# An antibody Fv against a bacterial NTF2 fold protein

The target is a bacterial protein containing an NTF2 fold domain, and the sequence shown may be just one domain of it.

Target sequence: MNLSHREPSLFSKTAWAVVFALLFSSVAIAEHSYTPPQGFVPDERTAISVAEAILTPIYGSNKIRSERPFKAMLKGDVWVVSGSLPRGWGGGVAVIELRKDDGRVLRVSHGK

Starting Fv: VH: QVQLQQPGTDLVKPGASVKLSCKASGYTSTNSYMHWVKQRPGQGLEWIGNIIISNGNTNQNEKFKNKATLTVDKSSSTAYMHLSSLTSEDSAVYYCAIVVSRQLYWGQGTTLTVSS VL: DIVMTQSQKFMSTSVGDRVSVTCKASQNVDFRVAWYQQKPGQSPKALIYSASTRYSGVPDRFTGSGSGTDFTLTISDVQSEDLTEYFCEQSSDGTSTFGGGTKLEIK

The two are predicted to dock like this:
Amino acid sequence: MNLSHREPSLFSKTAWAVVFALLFSSVAIAEHSYTPPQGFVPDERTAISVAEAILTPIYGSNKIRSERPFKAMLKGDVWVVSGSLPRGWGGGVAVIELRKDDGRVLRVSHGK
Amino acid sequence: QVQLQQPGTDLVKPGASVKLSCKASGYTSTNSYMHWVKQRPGQGLEWIGNIIISNGNTNQNEKFKNKATLTVDKSSSTAYMHLSSLTSEDSAVYYCAIVVSRQLYWGQGTTLTVSS
Amino acid sequence: DIVMTQSQKFMSTSVGDRVSVTCKASQNVDFRVAWYQQKPGQSPKALIYSASTRYSGVPDRFTGSGSGTDFTLTISDVQSEDLTEYFCEQSSDGTSTFGGGTKLEIK
Repeated sequence: MNLSHREPSLFSKTAWAVVFALLFSSVAIAEHSYTPPQGFVPDERTAISVAEAILTPIYGSNKIRSERPFKAMLKGDVWVVSGSLPRGWGGGVAVIELRKDDGRVLRVSHGK
Repeated sequence: QVQLQQPGTDLVKPGASVKLSCKASGYTSTNSYMHWVKQRPGQGLEWIGNIIISNGNTNQNEKFKNKATLTVDKSSSTAYMHLSSLTSEDSAVYYCAIVVSRQLYWGQGTTLTVSS
Repeated sequence: DIVMTQSQKFMSTSVGDRVSVTCKASQNVDFRVAWYQQKPGQSPKALIYSASTRYSGVPDRFTGSGSGTDFTLTISDVQSEDLTEYFCEQSSDGTSTFGGGTKLEIK
């Protein structure tokens, strides 16, 4: 009962600190998201798949299918993904910019 | 099968005008662009412009805006390029080209000779 | 005005070799580059569009690569019929300009 100026016994204080550290460690591990070493958009194939999934509801499935194959280039840590048209089609193509690390959409356009 | 027919040669005098033709066949008309390309002997290709077959709308290289006028006759599926104020610099092969079903088709070209 | 520069006007190669023809755009054109082959006395033949997509019927020894400003046409197993002239083209903004051409010659 004389605990006002005394730290808990080494066992009690250590046990509480270990339990608290284990609880924080368990909660921190359970709450930590996985961060892949290559980012959430690690390669061209993934960038194209994400791009088509995002662009399809924006521009419609018929239009996005008509602009295949989509191409991706990595500029720094940003995927630039665009559709394709042969010479003479006159229209623009869908373009999307995705951050490699977290998949954030930075820009969407369809040209003129 | 898609085909573009162009006259093989045309001979004209300096200062005259000429109307080059490109007849398209073997496809269903849609939003297809007919392109025109110039090639002088021993030189590269120059894009002149294009025209939408179905409505006659054009895009042109600024260099050719005062030289070439693009038109189309939908009923005969024939594109035309009118070249005015001809000089020796206009002596070249002129190609038409069209994209249909993700393929690019070229005419055989018309060799235009501007000579006195 | 977007200028397309093919810095090598002539290149020497041999049948069976791997050769790369380069093209540089004066500004960003994304993937809007096409490649053409032209044999003497013939109309151009389309090889590649959108930087790297082959037209139907084009042999797979022809590959296109690049984006932005730097583009390459690679022929991986040169055949005798490939010893001719190659042009790049950009079609950004609904207009088009061609490179000056690169002639492949027998070494």

The site combines a strand surface, including K71, M73 and V80, with a loop through S84, L85, P86, R87, G88 and W89. S66, R68, P69 and K112 lie at its edges. Binder residues are labelled heavy or light, and unlabelled residues belong to the target. Numbering is sequential along each chain, with no antibody scheme applied.

All structures and binding effects here come from a computer model, with nothing measured. Each mutant is made from, and compared with, the baseline, meaning the best design up to that point.

## CDR-H3 and CDR-L2

Heavy R102K with light T53V appears, in the model, to improve binding. In CDR-H3, lysine keeps arginine's hydrogen bonds to the S66 and R68 backbone and its packing against P86 and W89. In CDR-L2, valine gives up threonine's hydrogen bond to K71 but stays against P69, whose ring suits a nonpolar neighbour. Light D30 also gains a salt bridge to K75, and light Y49 now reaches S84. Neither edit can be credited separately, and both enter the baseline.

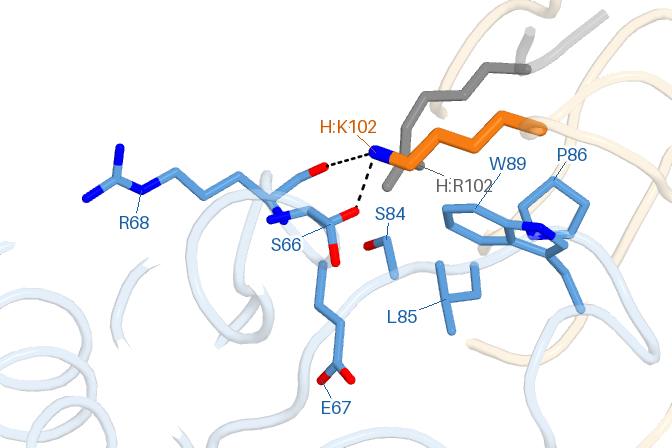
Heavy R102K near S66, R68, P86 and W89, with the old side chain in gray, the new one in orange and target residues in blue. Dashes in these pictures mark polar contacts in a single prediction; some don't hold up in repeat predictions, and the text doesn't count them.

Following light V53S, the target is predicted to be bound far worse than by the baseline. The model finds no reliable placement for the Fv. Valine and the original threonine are both branched and offer P69 a methyl group, so serine is probably too small and polar to take their place.

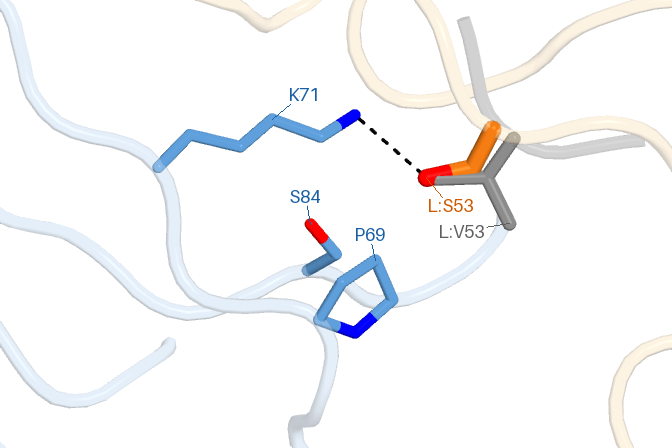
Light V53S beside P69, K71 and S84.

## The light chain around R87 and K71

If light E89R is applied, predicted binding goes down sharply. The CDR-L3 glutamate lies against R87 and forms a salt bridge with it, whereas the mutant has no dependable pose. Arginine would both remove that pairing and bring like charges together, a likely cause of the loss.

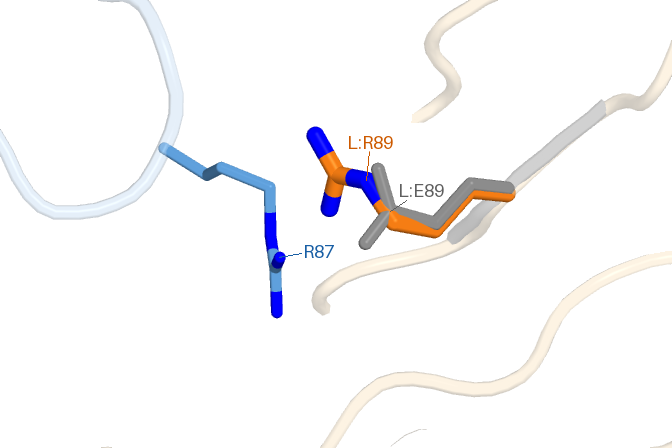
Light E89R next to R87.

Combining heavy S101D, light S50P and light Y55S appears to impair modelled binding severely, leaving the complex unresolved. In the baseline, heavy S101 only grazes W89, light Y55 rests on P86, and light S50 hydrogen bonds to S84 and, through its backbone, to K71. Proline has no hydroxyl or backbone NH, and serine cannot supply a ring's packing surface. Either could matter, but the edits are not separated.

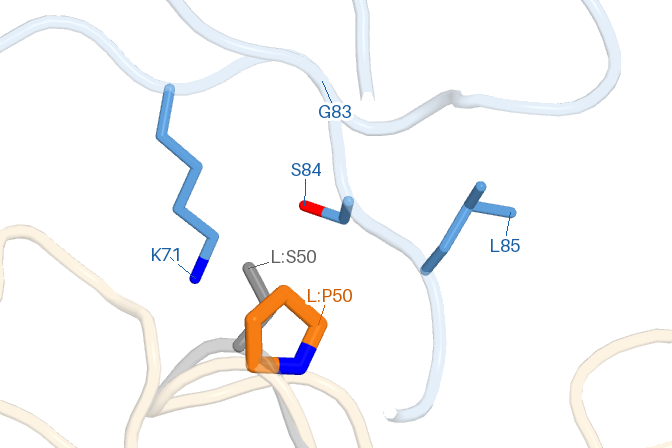
Light S50P with K71, G83, S84 and L85.

Following heavy S101Q, light F31Q and light R32F, the target is expected to be bound less well, and the Fv sits differently. Light F31 in CDR-L1 covers K71, A72 and M73, but neither new glutamine holds a lasting contact. Light position 32 moves from brushing V93 to packing against R87. Losing the aromatic cover on the strand may be what lets the pose shift.

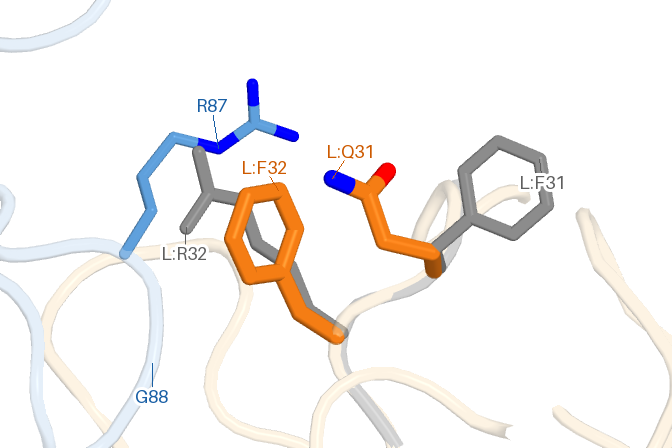
Light F31Q and light R32F, shown with R87 and G88.

If heavy K102R and light S52L are applied, computed binding drops steeply and no convincing pose remains. Heavy K102 normally bonds to the S66 and R68 backbone, and light S52 bonds to K71. Arginine makes the same contacts as lysine in the starting design, so suspicion falls on leucine, which is bulkier and has no hydroxyl. It is not tested alone.

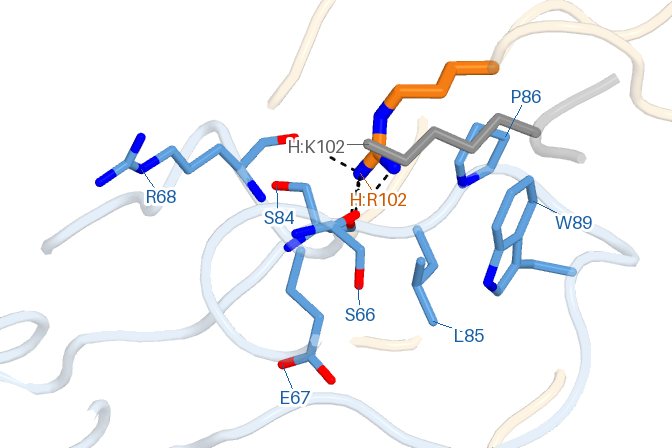
Heavy K102R among S66, R68, P86 and W89.

## CDR-L1 on the strands

The set of light N28Y, D30E and F31M appears to weaken predicted binding greatly, and the model cannot settle on a complex. Light N28 merely skims M73 and K75, light D30 pairs with K75, and light F31 lies across K71 to M73. Glutamate keeps the charge and methionine stays hydrophobic, yet reach and shape change. The responsible edit is unknown.

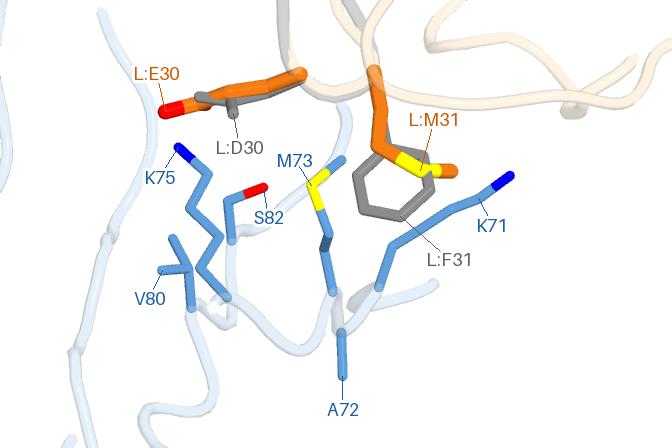
Light F31M and light D30E facing K71, A72, M73 and K75.

Following light D30L, the target is predicted to be bound better than by the baseline, and the edit is carried forward. The salt bridge to K75 gives way to packing against M73 and V80. An exposed ion pair often contributes little because water competes for both charges, so covering these two nonpolar side chains is plausibly the better trade.

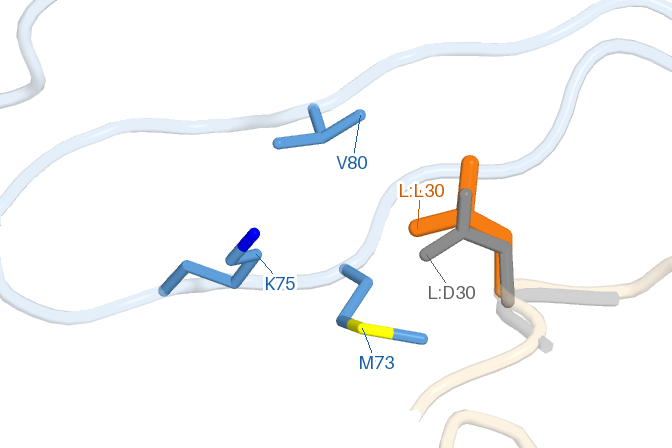
Light D30L beside M73, K75 and V80.

## Along the S84 to W89 loop

If light Y49L, V53P and S91N are applied, expected binding falls a long way, with no trustworthy pose. In the baseline, the framework residue light Y49 spans S84, L85 and P86, light V53 meets P69, and light S91 lies against R87. Leucine lacks the flat ring and proline may distort CDR-L2, though blame cannot be assigned among the three.

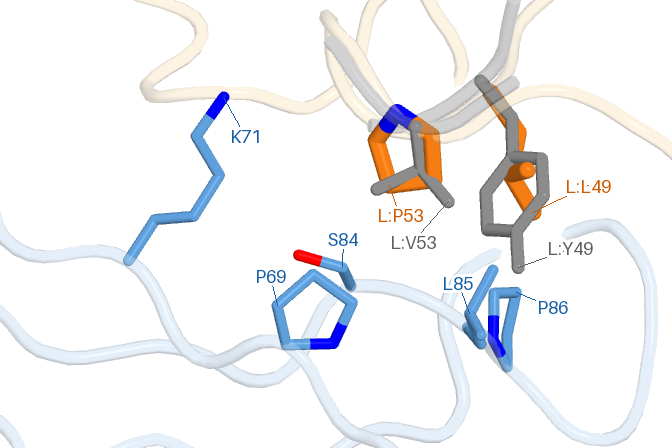
Light Y49L and light V53P near P69, S84, L85 and P86.

Light Y55M appears to impair binding in the model. Tyrosine packs against P86, while methionine makes no persistent contact. Aromatic faces pair well with proline rings, and a flexible thioether chain seems a poor substitute despite being hydrophobic.

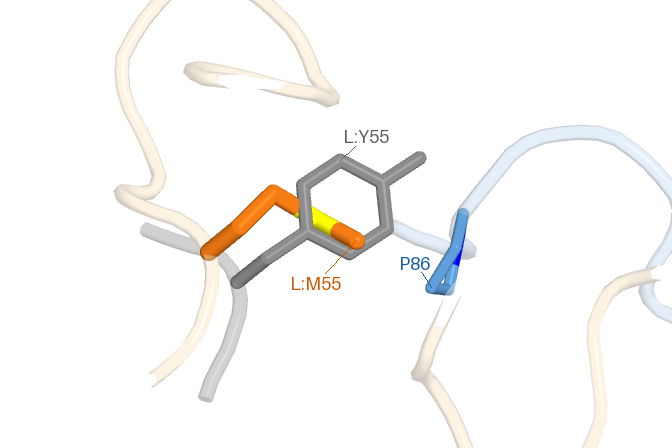
Light Y55M next to P86.

Following heavy Y33P, N57K and L104E, the target is computed to be bound better, and all three join the baseline. In CDR-H1, proline keeps tyrosine's contact with W89 but loses G88. Heavy position 57 has no stable contact before or after. In CDR-H3, where leucine made no regular contact, heavy E104 packs against R87 and forms a salt bridge, while light Y36 gains a hydrogen bond to the same arginine. Fuller pairing of R87 is an attractive explanation, although no mutant isolates it.

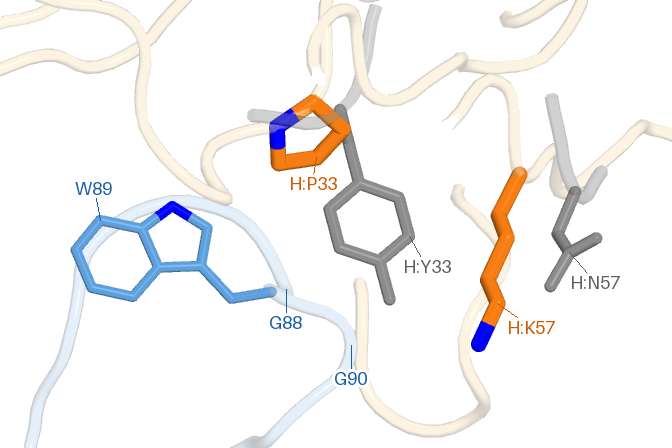
Heavy Y33P and heavy N57K, shown with G88, W89 and G90.

If light Y49I is applied, predicted binding goes down sharply and the Fv has no credible placement. This single edit removes the ring lying along S84, L85 and P86. Together with the earlier leucine mutant, it suggests that an aliphatic side chain cannot reproduce tyrosine's broad fit to the loop.

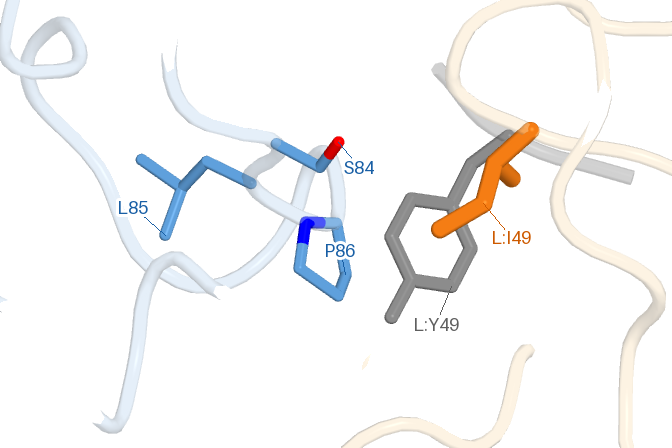
Light Y49I alongside S84, L85 and P86.

## The light chain loops and the rim of the site

Light L30F with light S91D and D93Y appears to reduce modelled binding. Phenylalanine keeps M73 but loses leucine's contact with V80. Light S91, which by now hydrogen bonds to the G88 backbone, becomes an aspartate that only skims R87 and G88, and light position 93 loses its faint contact with K112. Each loss may contribute, and an extra acid near R87 does not automatically make a salt bridge.

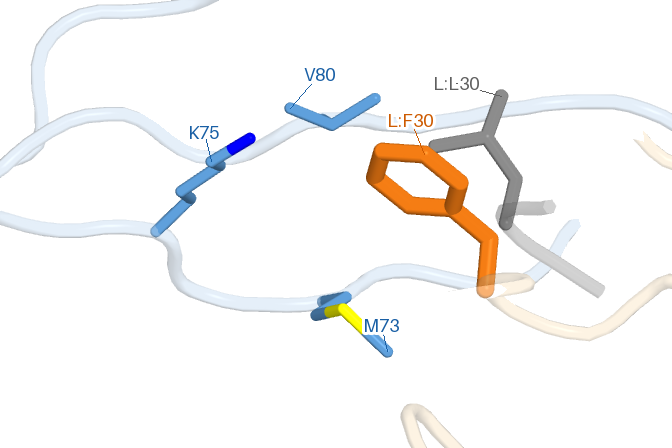
Light L30F near M73, K75 and V80.

Following heavy K102T, light F31Y and light S52N, the target is predicted to be bound worse. Light Y31 still packs on K71 and M73 and adds a hydrogen bond to the A72 backbone, while light N52 keeps the bond to K71. Light S50 gains a bond to K71, and light Y36 packs against R87. Heavy T102, however, loses lysine's bond to the S66 backbone and scarcely reaches P86, which makes its shortness a plausible but unproven cause.

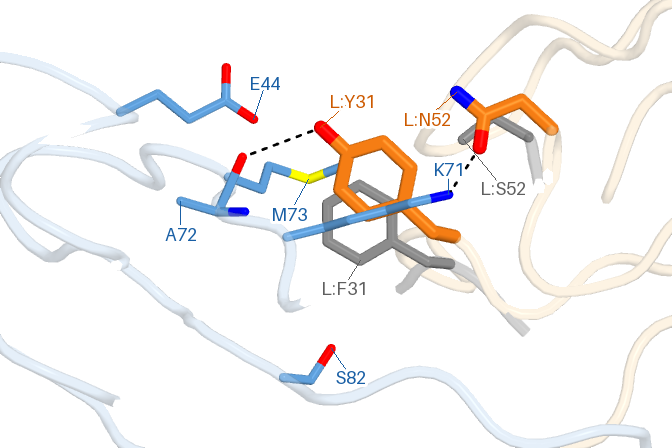
Light F31Y and light S52N with K71, A72 and M73.

If light S52R is applied, computed binding drops heavily. Arginine forms a new salt bridge to E44, but only packs against K71 where serine made a hydrogen bond. Nearby, light S50 exchanges its bonds to K71 and S84 for one to the L85 backbone. A large cation beside K71 probably unsettles this polar network more than the salt bridge can repay.

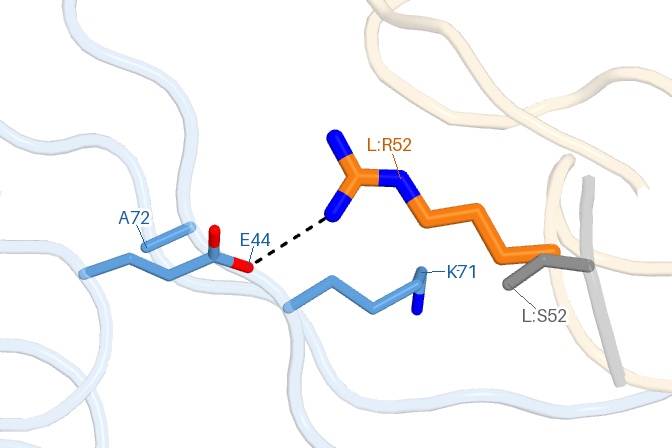
Light S52R with E44, K71 and A72.

The combination of light Y49H, A51L and G94L appears to impair predicted binding greatly. Histidine retains the packing along S84 to P86, while the leucines lose the marginal contacts of light A51 with K71 and light G94 with K112. Light S50 again trades its K71 and S84 bonds for the L85 backbone. Added bulk may disturb CDR-L2, but the contacts do not fully explain so large a loss.

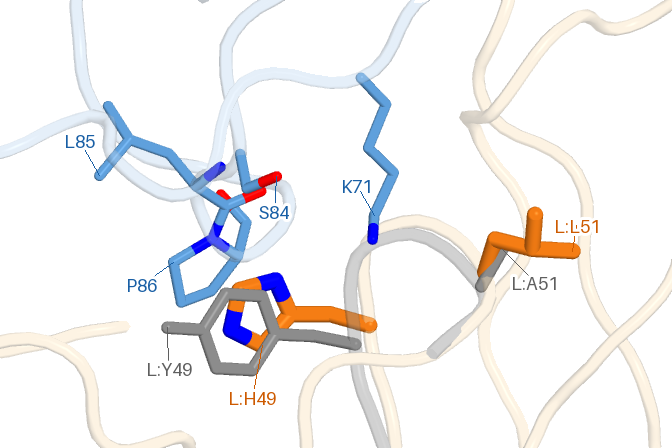
Light Y49H and light A51L near K71, S84, L85 and P86.

Following heavy K102Y, light V53N and light G94T, the target is expected to be bound less well. Heavy Y102 keeps the S66 bond and P86 packing and adds L85 and W89. Light N53 stays on P69 and bonds to K71 and S84, while light T94 loses touch with K112. Light S50 gains a bond to the L85 backbone, light D93 one to the G92 backbone, and light S91 packs against R87. Against these gains, light Y49 loses S84 and light S50 its bond to it. Those losses may matter, but the contacts give no clear explanation.

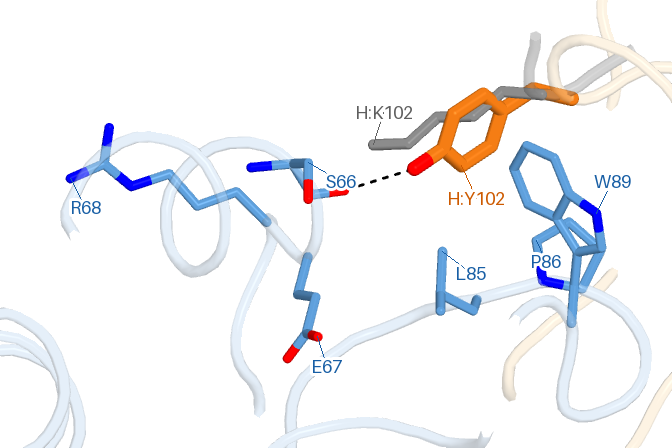
Heavy K102Y among S66, L85, P86 and W89.

## The whole interface

The best design carries heavy Y33P, N57K, R102K and L104E with light D30L and T53V. Its predicted binding is far better than that of the starting Fv, and the modelled interface is of moderate confidence.

Final Fv: VH: QVQLQQPGTDLVKPGASVKLSCKASGYTSTNSPMHWVKQRPGQGLEWIGNIIISNGKTNQNEKFKNKATLTVDKSSSTAYMHLSSLTSEDSAVYYCAIVVSKQEYWGQGTTLTVSS VL: DIVMTQSQKFMSTSVGDRVSVTCKASQNVLFRVAWYQQKPGQSPKALIYSASVRYSGVPDRFTGSGSGTDFTLTISDVQSEDLTEYFCEQSSDGTSTFGGGTKLEIK

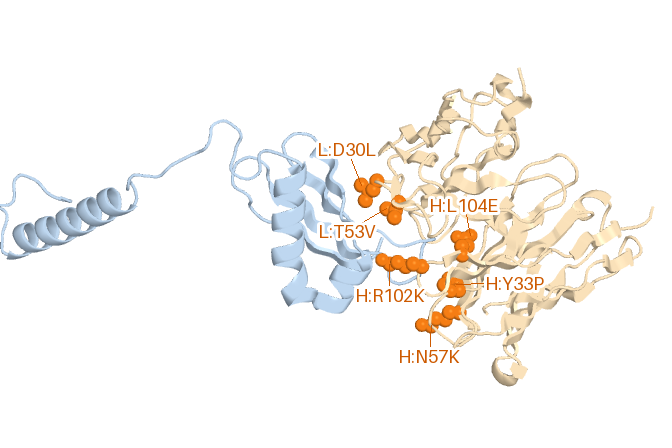
The final complex, with the target in pale blue, the binder in pale orange and side chains that differ from the start as orange spheres.

The predictions favor acidic and polar partners around R87: light E89, heavy E104 and light Y36, with heavy H35 and V99 packing alongside. Along S84 to P86 they favor tyrosines at light 49 and 55. On the strands they favor nonpolar cover, with leucine at light 30 over M73 and V80 and phenylalanine at light 31 over K71 to M73.

CDR-L2 fares best with small serines at light 50 and 52 bonding to S84 and K71, and valine at light 53 against P69. Heavy 102 seems to need a side chain long enough to reach the S66 backbone, as lysine does. Support for heavy 102 and 104 and light 31 and 50 comes only from combined edits.

The predictions argue against positive charge at light 89 or 52, replacing either loop-facing tyrosine with a non-aromatic residue, and shrinking light 53 to serine. They also discourage pursuing a new salt bridge or hydrogen bond at the expense of the existing fit around K71 and S84.